# Swapping side chains in a minibinder for a Paenibacillus adhesin domain

The target is an adhesin domain-containing protein from Paenibacillus.

Target sequence: MPALNQLQEDRNPLKVYGSRLCRGNMDAALVHVFGHLHVKGNLTTARLKLLGECSIGRSCAAQEITSFGSLRVQSLQAKKVVSNGYLSVTRDAAADEFQADGCVRANSLSCGKSIHIKLGSPCKVRHMMAEREITVSPSSKLINGLMSPFRRLRCETIEARAITLYKTQADIVSGVNITVGPGCVIQEIRYSGTLIVHPKSRVGKTILIHESGGLIK

Starting binder sequence: NKLKLLEEIRKLINAELVILMDKMIEKVKKEIKDEEEAEEEIEKIEKSFSKAFGKVTQIYLEIKEKLQ

Computed backbone of the complex, before any changes:
């Protein structure tokens, strides 16, 4: 279990062992889901620890989310997200730090600091943005050796200062320093610092952008 | 060691489940022409697999506890 914070001092965690339905909103300082939780409205908590299945009809707002199970939600806002299972955000996810070693699906994922995805399952994030760093890297030797055709991250746009990609299909990748690892198919890269492209990846168009914002043909 | 192998097996099972779920979703999109009916079937598939991902995690944790 992750270390407990000051909020545990205020009250006991809400623990869900069986199946629980909340027809409205749920507000609890700590939520531990070992079974199945369905919240039709919004979930607000300081910490969500998910070891089973949780479906949220609207939004989830938290400080910290740690999931080894399945989380489905329309919108998600947190400071830190660690997802080692299945995460589906129908609309938008926002955080400061996002780490995943599992499946991630979202319309947008926007982080104030960083996004790290260990790619071992099919993932789809239409718009992926971090202020500092986005890293997509291999998950494990066993997974990498067994299931190559469907193990891609599909994005429309990817934006961060530092970007490192692996087996990623994207339309537009924008950043300062960009490293394109093996297995990527990218239509357009816009960069202002360095660009390194692995021989086993394809990049259609590259545009070097100066600090003054001008395009270089 | 045994714990690292157990974690790798969990990840492999989850990845296979995602691939299967995606194949089922693609088959629905191809065979059901009514967009509303197709979306209803896709939601059923996603809900079923969400439960499956949860069960894989629960089994993983039960085995991990016995190994410790």
């Amino acid at each position: 279990m992750p270390a407990l914070n000051q909020l545990q001092e205020d009250r006991n965690p809400l623990k869900v062992y069986g199946s629980r339905l909340c027809r409205g909103n749920m507000d609890a300082a700590l939520v531990h889901v070992f079974g199945h939780l369905h919240v039709k409205g919004n979930l607000t908590t300081a910490r969500l620890k998910l070891l089973g299945e949780c479906s949220i009809g609207r939004s989830c707002a938290a400080q910290e989310i740690t999931s080894f199970g399945s989380l489905r939600v329309q919108s998600l806002q947190a400071k830190k997200v660690v997802s080692n299972g299945y995460l589906s955000v129908t609309r938008d996810a926002a955080a400061d730090e996002f780490q995943a070693d599992g499946c991630v699906r979202a319309n947008s994922l926007s982080c104030g600091k960083s996004i790290h995805i260990k790619l071992g399952s099919p993932c789809k994030v239409r718009h992926m943005m971090a202020e500092r760093e986005i890293t997509v890297s291999p998950s494990s030797k066993l997974i990498n050796g067994l299931m190559s055709p469907f193990r891609r991250l599909r994005c429309e746009t990817i934006e961060a200062r530092a970007i490192t990609l692996y087996k990623t299909q994207a339309d537009i990748v924008s950043g300062v320093n960009i490293t394109v690892g093996p297995g990527c198919v990218i239509q357009e890269i816009r960069y202002s610092g360095t660009l390194i492209v692995h021989p086993k990846s394809r990049v259609g168009k590259t545009i070097l952008i100066h600090e003054s914002g001008g395009l270089i043909k | 060691n045994k714990l690292k192998l157990l974690e790798e097996i969990r990840k492999l099972i989850n990845a296979e489940l995602v691939i299967l779920m995606d194949k089922m979703i693609e088959k629905v999109k191809k065979e059901i022409k009514d967009e509303e009916e197709a979306e209803e079937e896709i939601e059923k598939i996603e809900k079923s697999f969400s439960k499956a991902f949860g069960k894989v995690t629960q089994i993983y944790l039960e085995i991990k506890e016995k190994l410790q």

All structures and outcomes here are computed rather than measured, with effects on binding judged from how the interfaces of predicted complexes score.

## Candidate 1

Problem: The starting binder is the first template, meaning the best design so far. What do p.Ala15Asn and p.Asp22Gln do in its helix 1?

Solution: The modelled interface deteriorates sharply. In the template, binder Ala15 rests against target Ser121, and binder Asp22 forms a salt bridge with target Arg105. The candidate cannot be placed reliably. Asparagine may crowd a tight spot and glutamine lacks the charge, so either swap could be responsible.

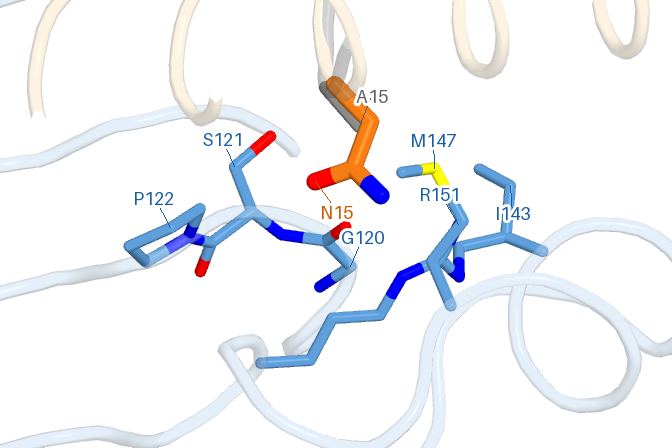
The p.Ala15Asn swap is overlaid on the template's pose near target Ser121 and Pro122, with the old side chain gray, the new one orange and target residues blue. Dashes in these pictures mark polar contacts in a single prediction; the text counts only contacts that most of the models share.

## Candidate 2

Problem: How does the binder fare with p.Glu46Leu in helix 2?

Solution: It scores far below the template. Binder Glu46 only grazes target Arg72, yet with leucine the model finds no convincing way to dock. A negative charge near that arginine may help, but so faint a contact does not explain the size of the loss.

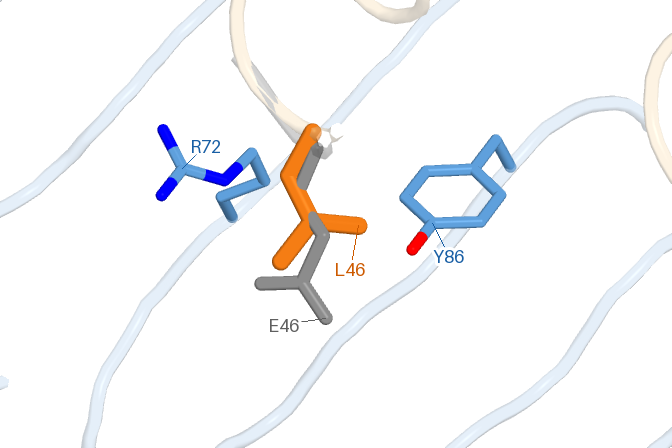
The p.Glu46Leu swap is overlaid on the template's pose beside target Arg72 and Tyr86.

## Candidate 3

Problem: What follows from pairing p.Ser50Glu with p.Thr57Lys in helix 2?

Solution: The candidate is much less likely to bind, by the model. Binder Ser50 hydrogen-bonds to target Ser70, while binder Thr57 lies against target Leu51, Phe68 and Gly69 and hydrogen-bonds to the Phe68 backbone. After the swaps, placement is uncertain. Long, charged side chains probably fit poorly so near the target's strands, though neither is tested alone.

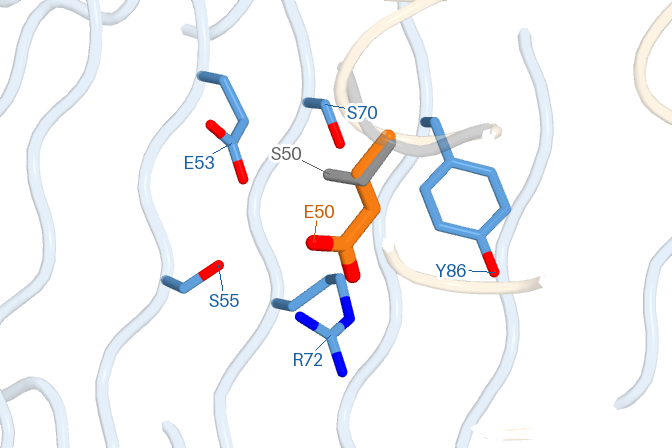
On the template's pose, p.Ser50Glu appears with target Glu53, Ser70 and Arg72.

## Candidate 4

Problem: What happens with p.Lys11Thr in helix 1 and p.Leu61Pro in helix 2?

Solution: The modelled interaction gets much weaker. Binder Lys11 pairs with target Asp101 and touches target Ile143, and binder Leu61 meets target Leu51. The candidate yields no dependable complex. Threonine cannot keep the salt bridge, and proline tends to disrupt helices, so both are plausible causes.

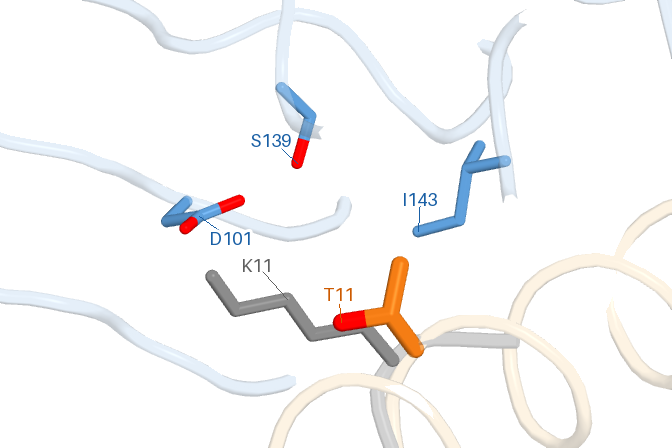
Target Asp101, Ser139 and Ile143 are drawn around p.Lys11Thr, laid onto the template's pose.

## Candidate 5

Problem: How do p.Lys11Val in helix 1 and p.Gly54Ser in helix 2 affect the design?

Solution: Together they score far below the template. Valine removes the charge that pairs with target Asp101. Serine adds bulk where binder Gly54 skims target Leu51, Gly52 and Ser70, and room may be short there. With no trustworthy arrangement predicted and neither swap isolated, the cause stays open.

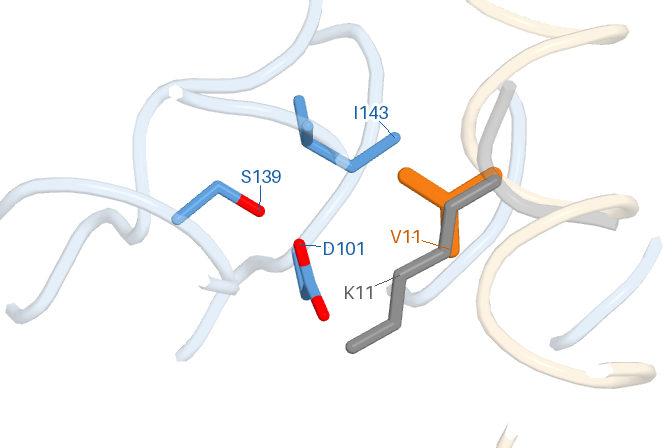
The p.Lys11Val swap is shown with target Asp101, Ser139 and Ile143.

## Candidate 6

Problem: Helix 2 receives p.Phe53Met and p.Gln58Leu. What is the result?

Solution: The modelled interface improves, and this candidate becomes the template. Binder Met53 lies against target Tyr86, as the phenylalanine does. At binder position 58, a hydrogen bond to the target's Phe34 backbone gives way to packing against target Leu51 and Gly52. Elsewhere, binder Val18, Lys51 and Lys55 gain contacts with target Tyr86, Glu53 and His36, respectively, while binder Thr57 leaves target Leu51. Leucine plausibly suits this nonpolar patch, but the credit belongs to the pair.

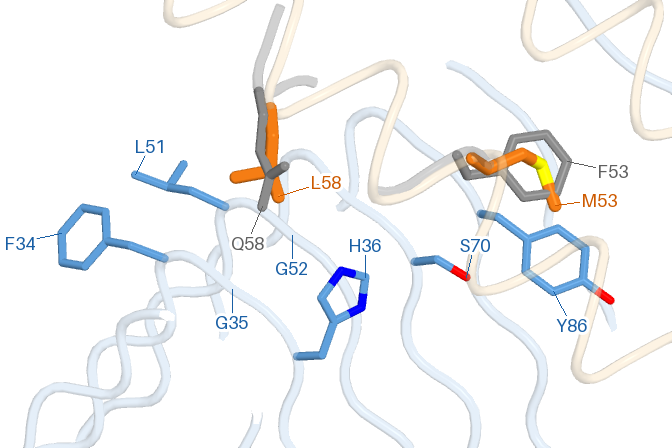
The swaps p.Gln58Leu and p.Phe53Met appear with target Phe34, Leu51, Gly52 and Tyr86.

## Candidate 7

Problem: What does shortening an acidic side chain in helix 1, p.Glu7Asp, do?

Solution: The candidate scores above the template and replaces it. Neither residue at binder position 7 holds a lasting contact with the target. Binder Arg10 now hydrogen-bonds to target Asn84 other than through that residue's backbone, binder Val18 reaches target Ser121, and binder Glu16 loses a salt bridge to target Arg151. These indirect shifts do not clearly explain the gain.

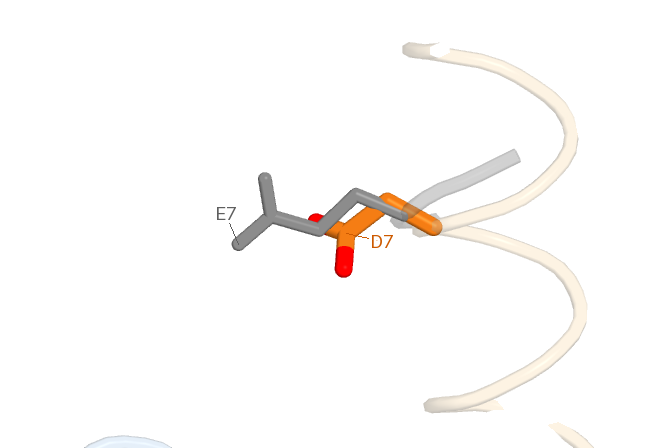
The p.Glu7Asp swap is shown with no target residue near enough to draw.

## Candidate 8

Problem: How does p.Lys47Ser in helix 2 compare with the template?

Solution: It scores about level and is not kept. Lysine and serine both merely brush target Arg72, which suggests that little depends on this side chain.

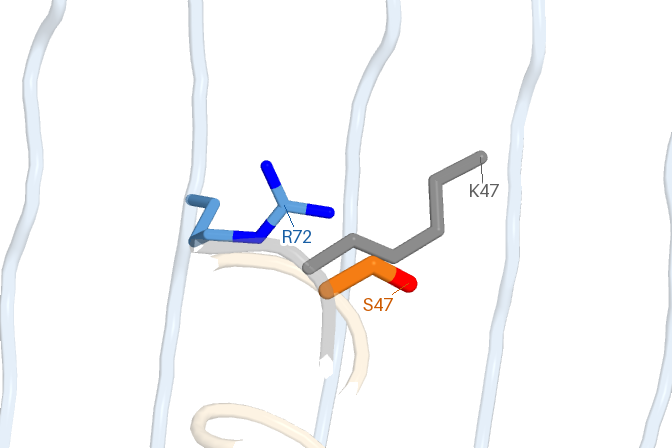
The p.Lys47Ser swap is drawn beside target Arg72.

## Candidate 9

Problem: What comes of p.Arg10Phe in helix 1 together with p.Leu61Met in helix 2?

Solution: The modelled interaction becomes far weaker. Binder Arg10 lies against target Phe68 and hydrogen-bonds to target Asn84, whereas phenylalanine finds no stable partner. Binder Met61 keeps the leucine's contact with target Leu51 but not with Phe68. Binder Ser50 also loses its backbone hydrogen bond with target Ser70. Losing arginine's reach and polar tip is a plausible cause, although methionine may contribute.

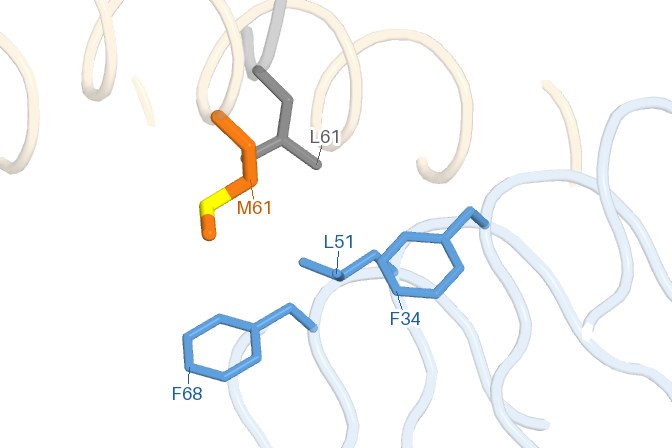
Target Phe34, Leu51 and Phe68 are shown around p.Leu61Met.

## Candidate 10

Problem: Helix 1 takes two tyrosines, p.Arg10Tyr and p.Asn14Tyr. How does the model respond?

Solution: It rates binding as much less likely. The arginine that engages target Phe68 and Asn84 is gone, and a large ring replaces binder Asn14, which only just reaches target Ser121. No reliable docking emerges, perhaps through lost arginine contacts, crowding or both.

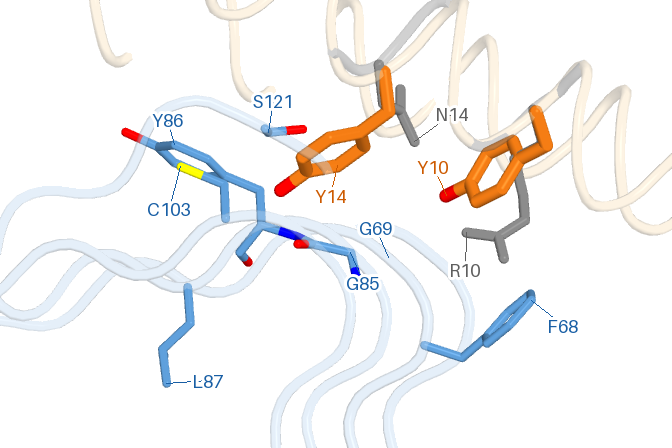
The swaps p.Asn14Tyr and p.Arg10Tyr are overlaid on the template's pose near target Phe68, Tyr86 and Ser121.

## Candidate 11

Problem: What is the effect of p.Glu16Met in helix 1 and p.Glu62Lys in helix 2?

Solution: The candidate is more likely to bind, by the model, and becomes the template. Neither glutamate has a consistent target partner. Binder Met16 lightly touches target Met147, while binder Lys62 stays unengaged. Binder Lys11 and Leu12 lose packing against target Ile143 and Leu146, respectively, and binder Ser50 loses its backbone hydrogen bond with target Ser70. The contacts therefore do not explain the gain, though a nonpolar neighbour for Met147 or the more positive net charge might help.

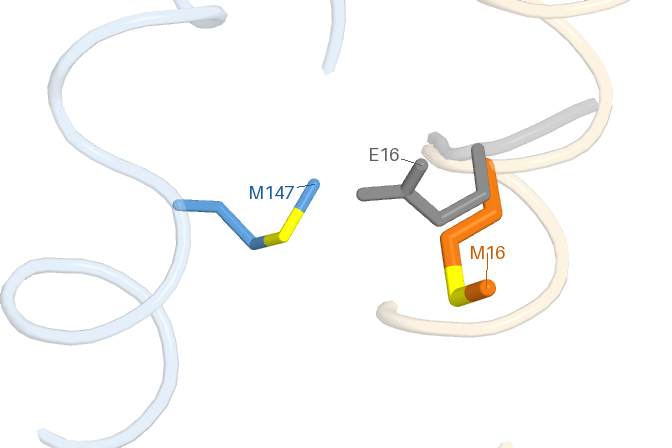
The p.Glu16Met swap appears beside target Met147.

## Candidate 12

Problem: Where do p.Val18Asn and p.Asp22Tyr, both in helix 1, leave the design?

Solution: It scores far below the template. Binder Val18 nestles among target Tyr86, Cys103 and Ser121, and binder Asp22 pairs with target Arg105. The candidate has no credible placement. A polar amide may be costly to bury at position 18, and tyrosine cannot supply the salt bridge, but their shares are unknown.

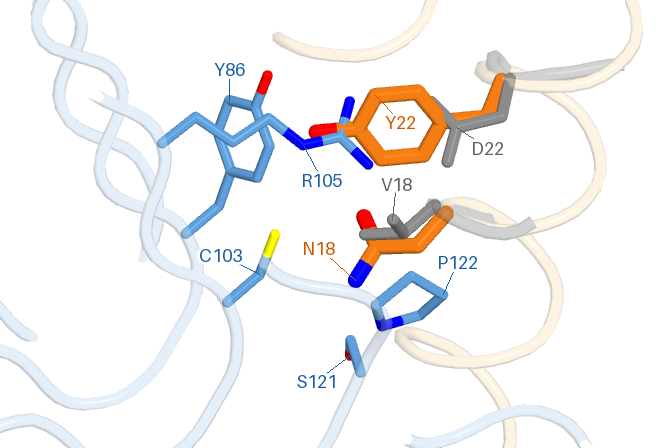
On the template's pose, p.Val18Asn and p.Asp22Tyr appear with target Tyr86, Cys103 and Arg105.

## Candidate 13

Problem: What happens when p.Leu61Ala trims a side chain in helix 2?

Solution: The modelled interaction is about as strong as before, and the template stays. Binder Leu61 touches target Leu51 and Phe68, while alanine reaches only Leu51. Binder Leu58 gains contact with target Leu51, possibly compensating. Leucine's full bulk seems unnecessary at position 61, although this does not show that proline or methionine is tolerated.

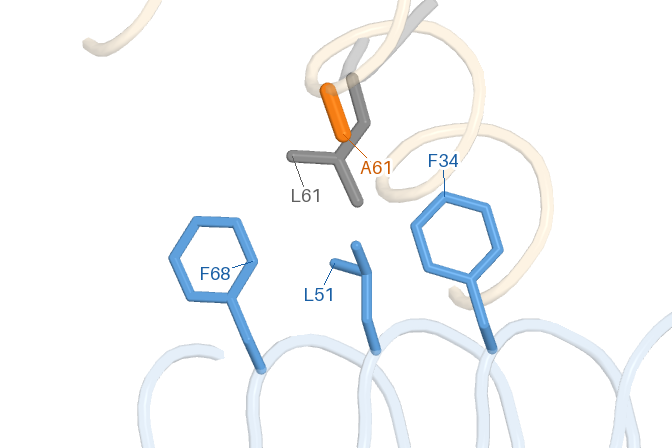
The p.Leu61Ala swap is drawn with target Phe34, Leu51 and Phe68.

## Candidate 14

Problem: Two helix 2 lysines change, through p.Lys47Asp and p.Lys55Ile. What follows?

Solution: The candidate roughly ties with the template, and neither swap is kept. Binder Asp47 turns a glancing contact with target Arg72 into a salt bridge, and binder Glu46 forms one with that arginine too. However, Asp47 also sits near the negative target Glu53, which may cancel the benefit. Binder Ile55, like the lysine, only grazes target His36.

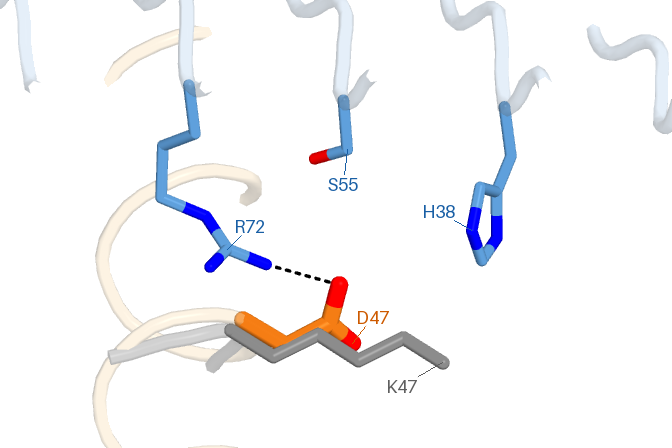
Target His38, Ser55 and Arg72 are shown around p.Lys47Asp.

## Candidate 15

Problem: What does the charge reversal p.Glu43Lys do in helix 2?

Solution: The predicted likelihood of binding hardly moves, so the template stands. Binder Glu43 forms a salt bridge with target Arg72, whereas lysine makes no persistent contact. That bridge appears dispensable, as ion pairs exposed to water often are.

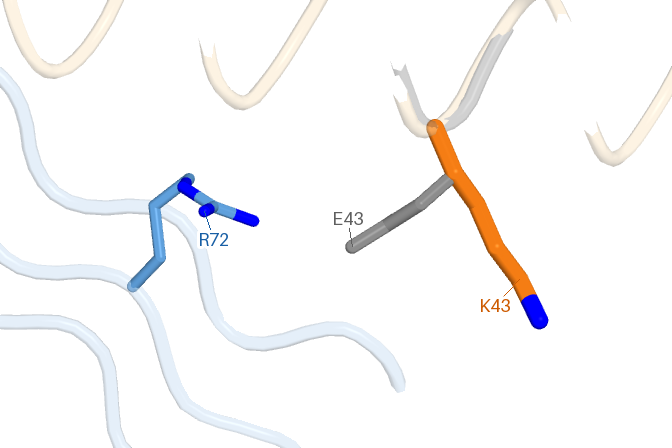
The p.Glu43Lys swap appears with target Arg72.

## Candidate 16

Problem: How does an aromatic ring in helix 2, from p.Lys47Tyr, fare?

Solution: It scores about the same as the template and is not carried forward. Where lysine skims target His38 and Arg72, tyrosine hydrogen-bonds to His38 and packs against it and target Ser55 and Arg72. Added contacts need not improve a design, perhaps because burying polar groups costs as much as it returns.

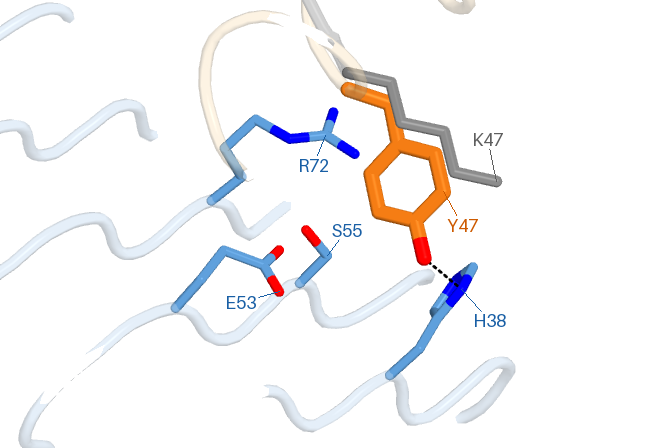
The p.Lys47Tyr swap is drawn among target His38, Glu53, Ser55 and Arg72.

## Candidate 17

Problem: In helix 2, p.Thr57Val exchanges a hydroxyl for a methyl group. What is the outcome?

Solution: The modelled interface holds about steady, and the template is retained. Both side chains sit against target Phe68 and Gly69. Packing shifts around target Ile143 and Leu146, and binder Arg10 loses its hydrogen bond to target Asn84. A compact shape seems to matter more here than the hydroxyl.

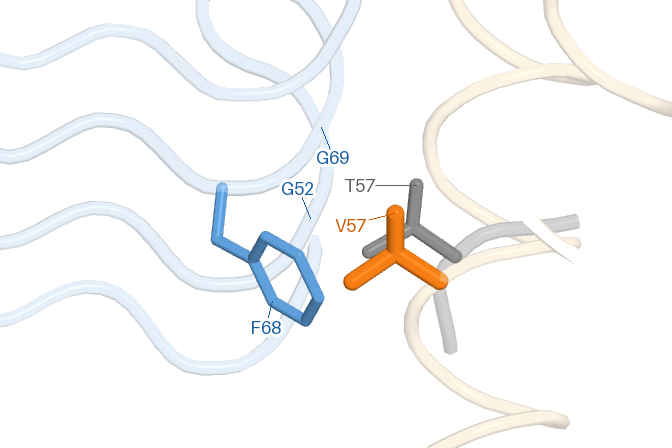
Target Gly52, Phe68 and Gly69 are shown with p.Thr57Val.

## Candidate 18

Problem: What do p.Lys11Asn and p.Asp22Val do together in helix 1?

Solution: The modelled interface deteriorates greatly, and the swaps are dropped. They remove the binder charges that pair with target Asp101 and Arg105, and the model cannot settle on a complex. One or both salt bridges probably matter, although neither position is ever changed alone.

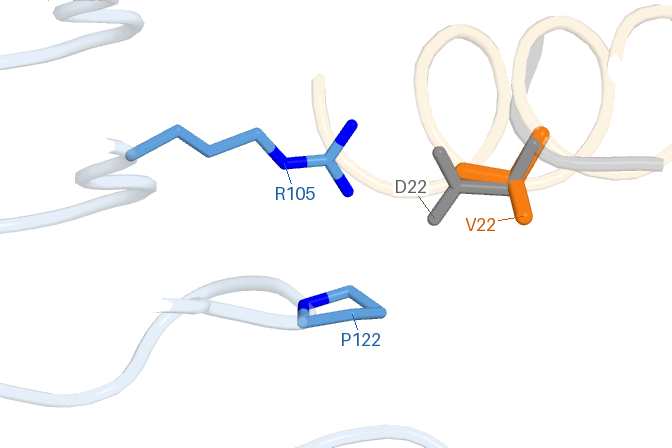
The p.Asp22Val swap is overlaid on the template's pose near target Arg105 and Pro122.

## The resulting design

Candidate 11 is the best overall and scores far above the start. It carries p.Glu7Asp, p.Glu16Met, p.Phe53Met, p.Gln58Leu and p.Glu62Lys.

Final sequence: NKLKLLDEIRKLINAMLVILMDKMIEKVKKEIKDEEEAEEEIEKIEKSFSKAMGKVTLIYLKIKEKLQ

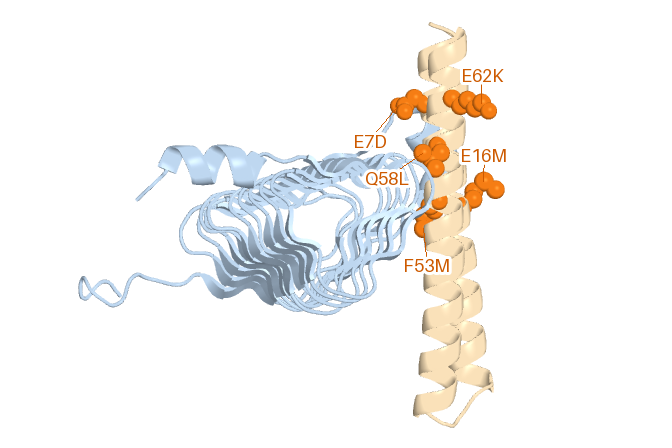
The final complex shows the target in pale blue and the binder in pale orange, with side chains that differ from the start as orange spheres.

## What this target wants from a binder

On helix 1, the predictions favor nonpolar packing flanked by charged partners. Binder Leu12 meets target Ile143 and Met147, binder Val18 and Met21 meet target Tyr86, and binder Ile19 meets target Pro122 and Phe150. Around them, binder Arg10, Lys11 and Asp22 engage target Asn84, Asp101 and Arg105, respectively. Every candidate altering position 10, 11, 18 or 22 scores far lower, though always with a second swap present.

On helix 2, they favor a small hydrogen-bonding residue at 50 for target Ser70, and compact threonine or valine at 57 against target Phe68 and Gly69. They also favor binder Met53 and Leu58 as a pair, the first on target Tyr86 and the second on target Phe34, Gly35 and Gly52. Binder Asp7, and Met16 with Lys62, are preferred for unclear reasons. Positions 43 and 47 tolerate the swaps tried, and 61 accepts alanine.

The predictions argue against leucine in place of binder Glu46. Less directly, they argue against removing the charges at 10, 11 and 22, making 18 polar, enlarging 14, 15, 50, 54 or 57, and putting proline at 61.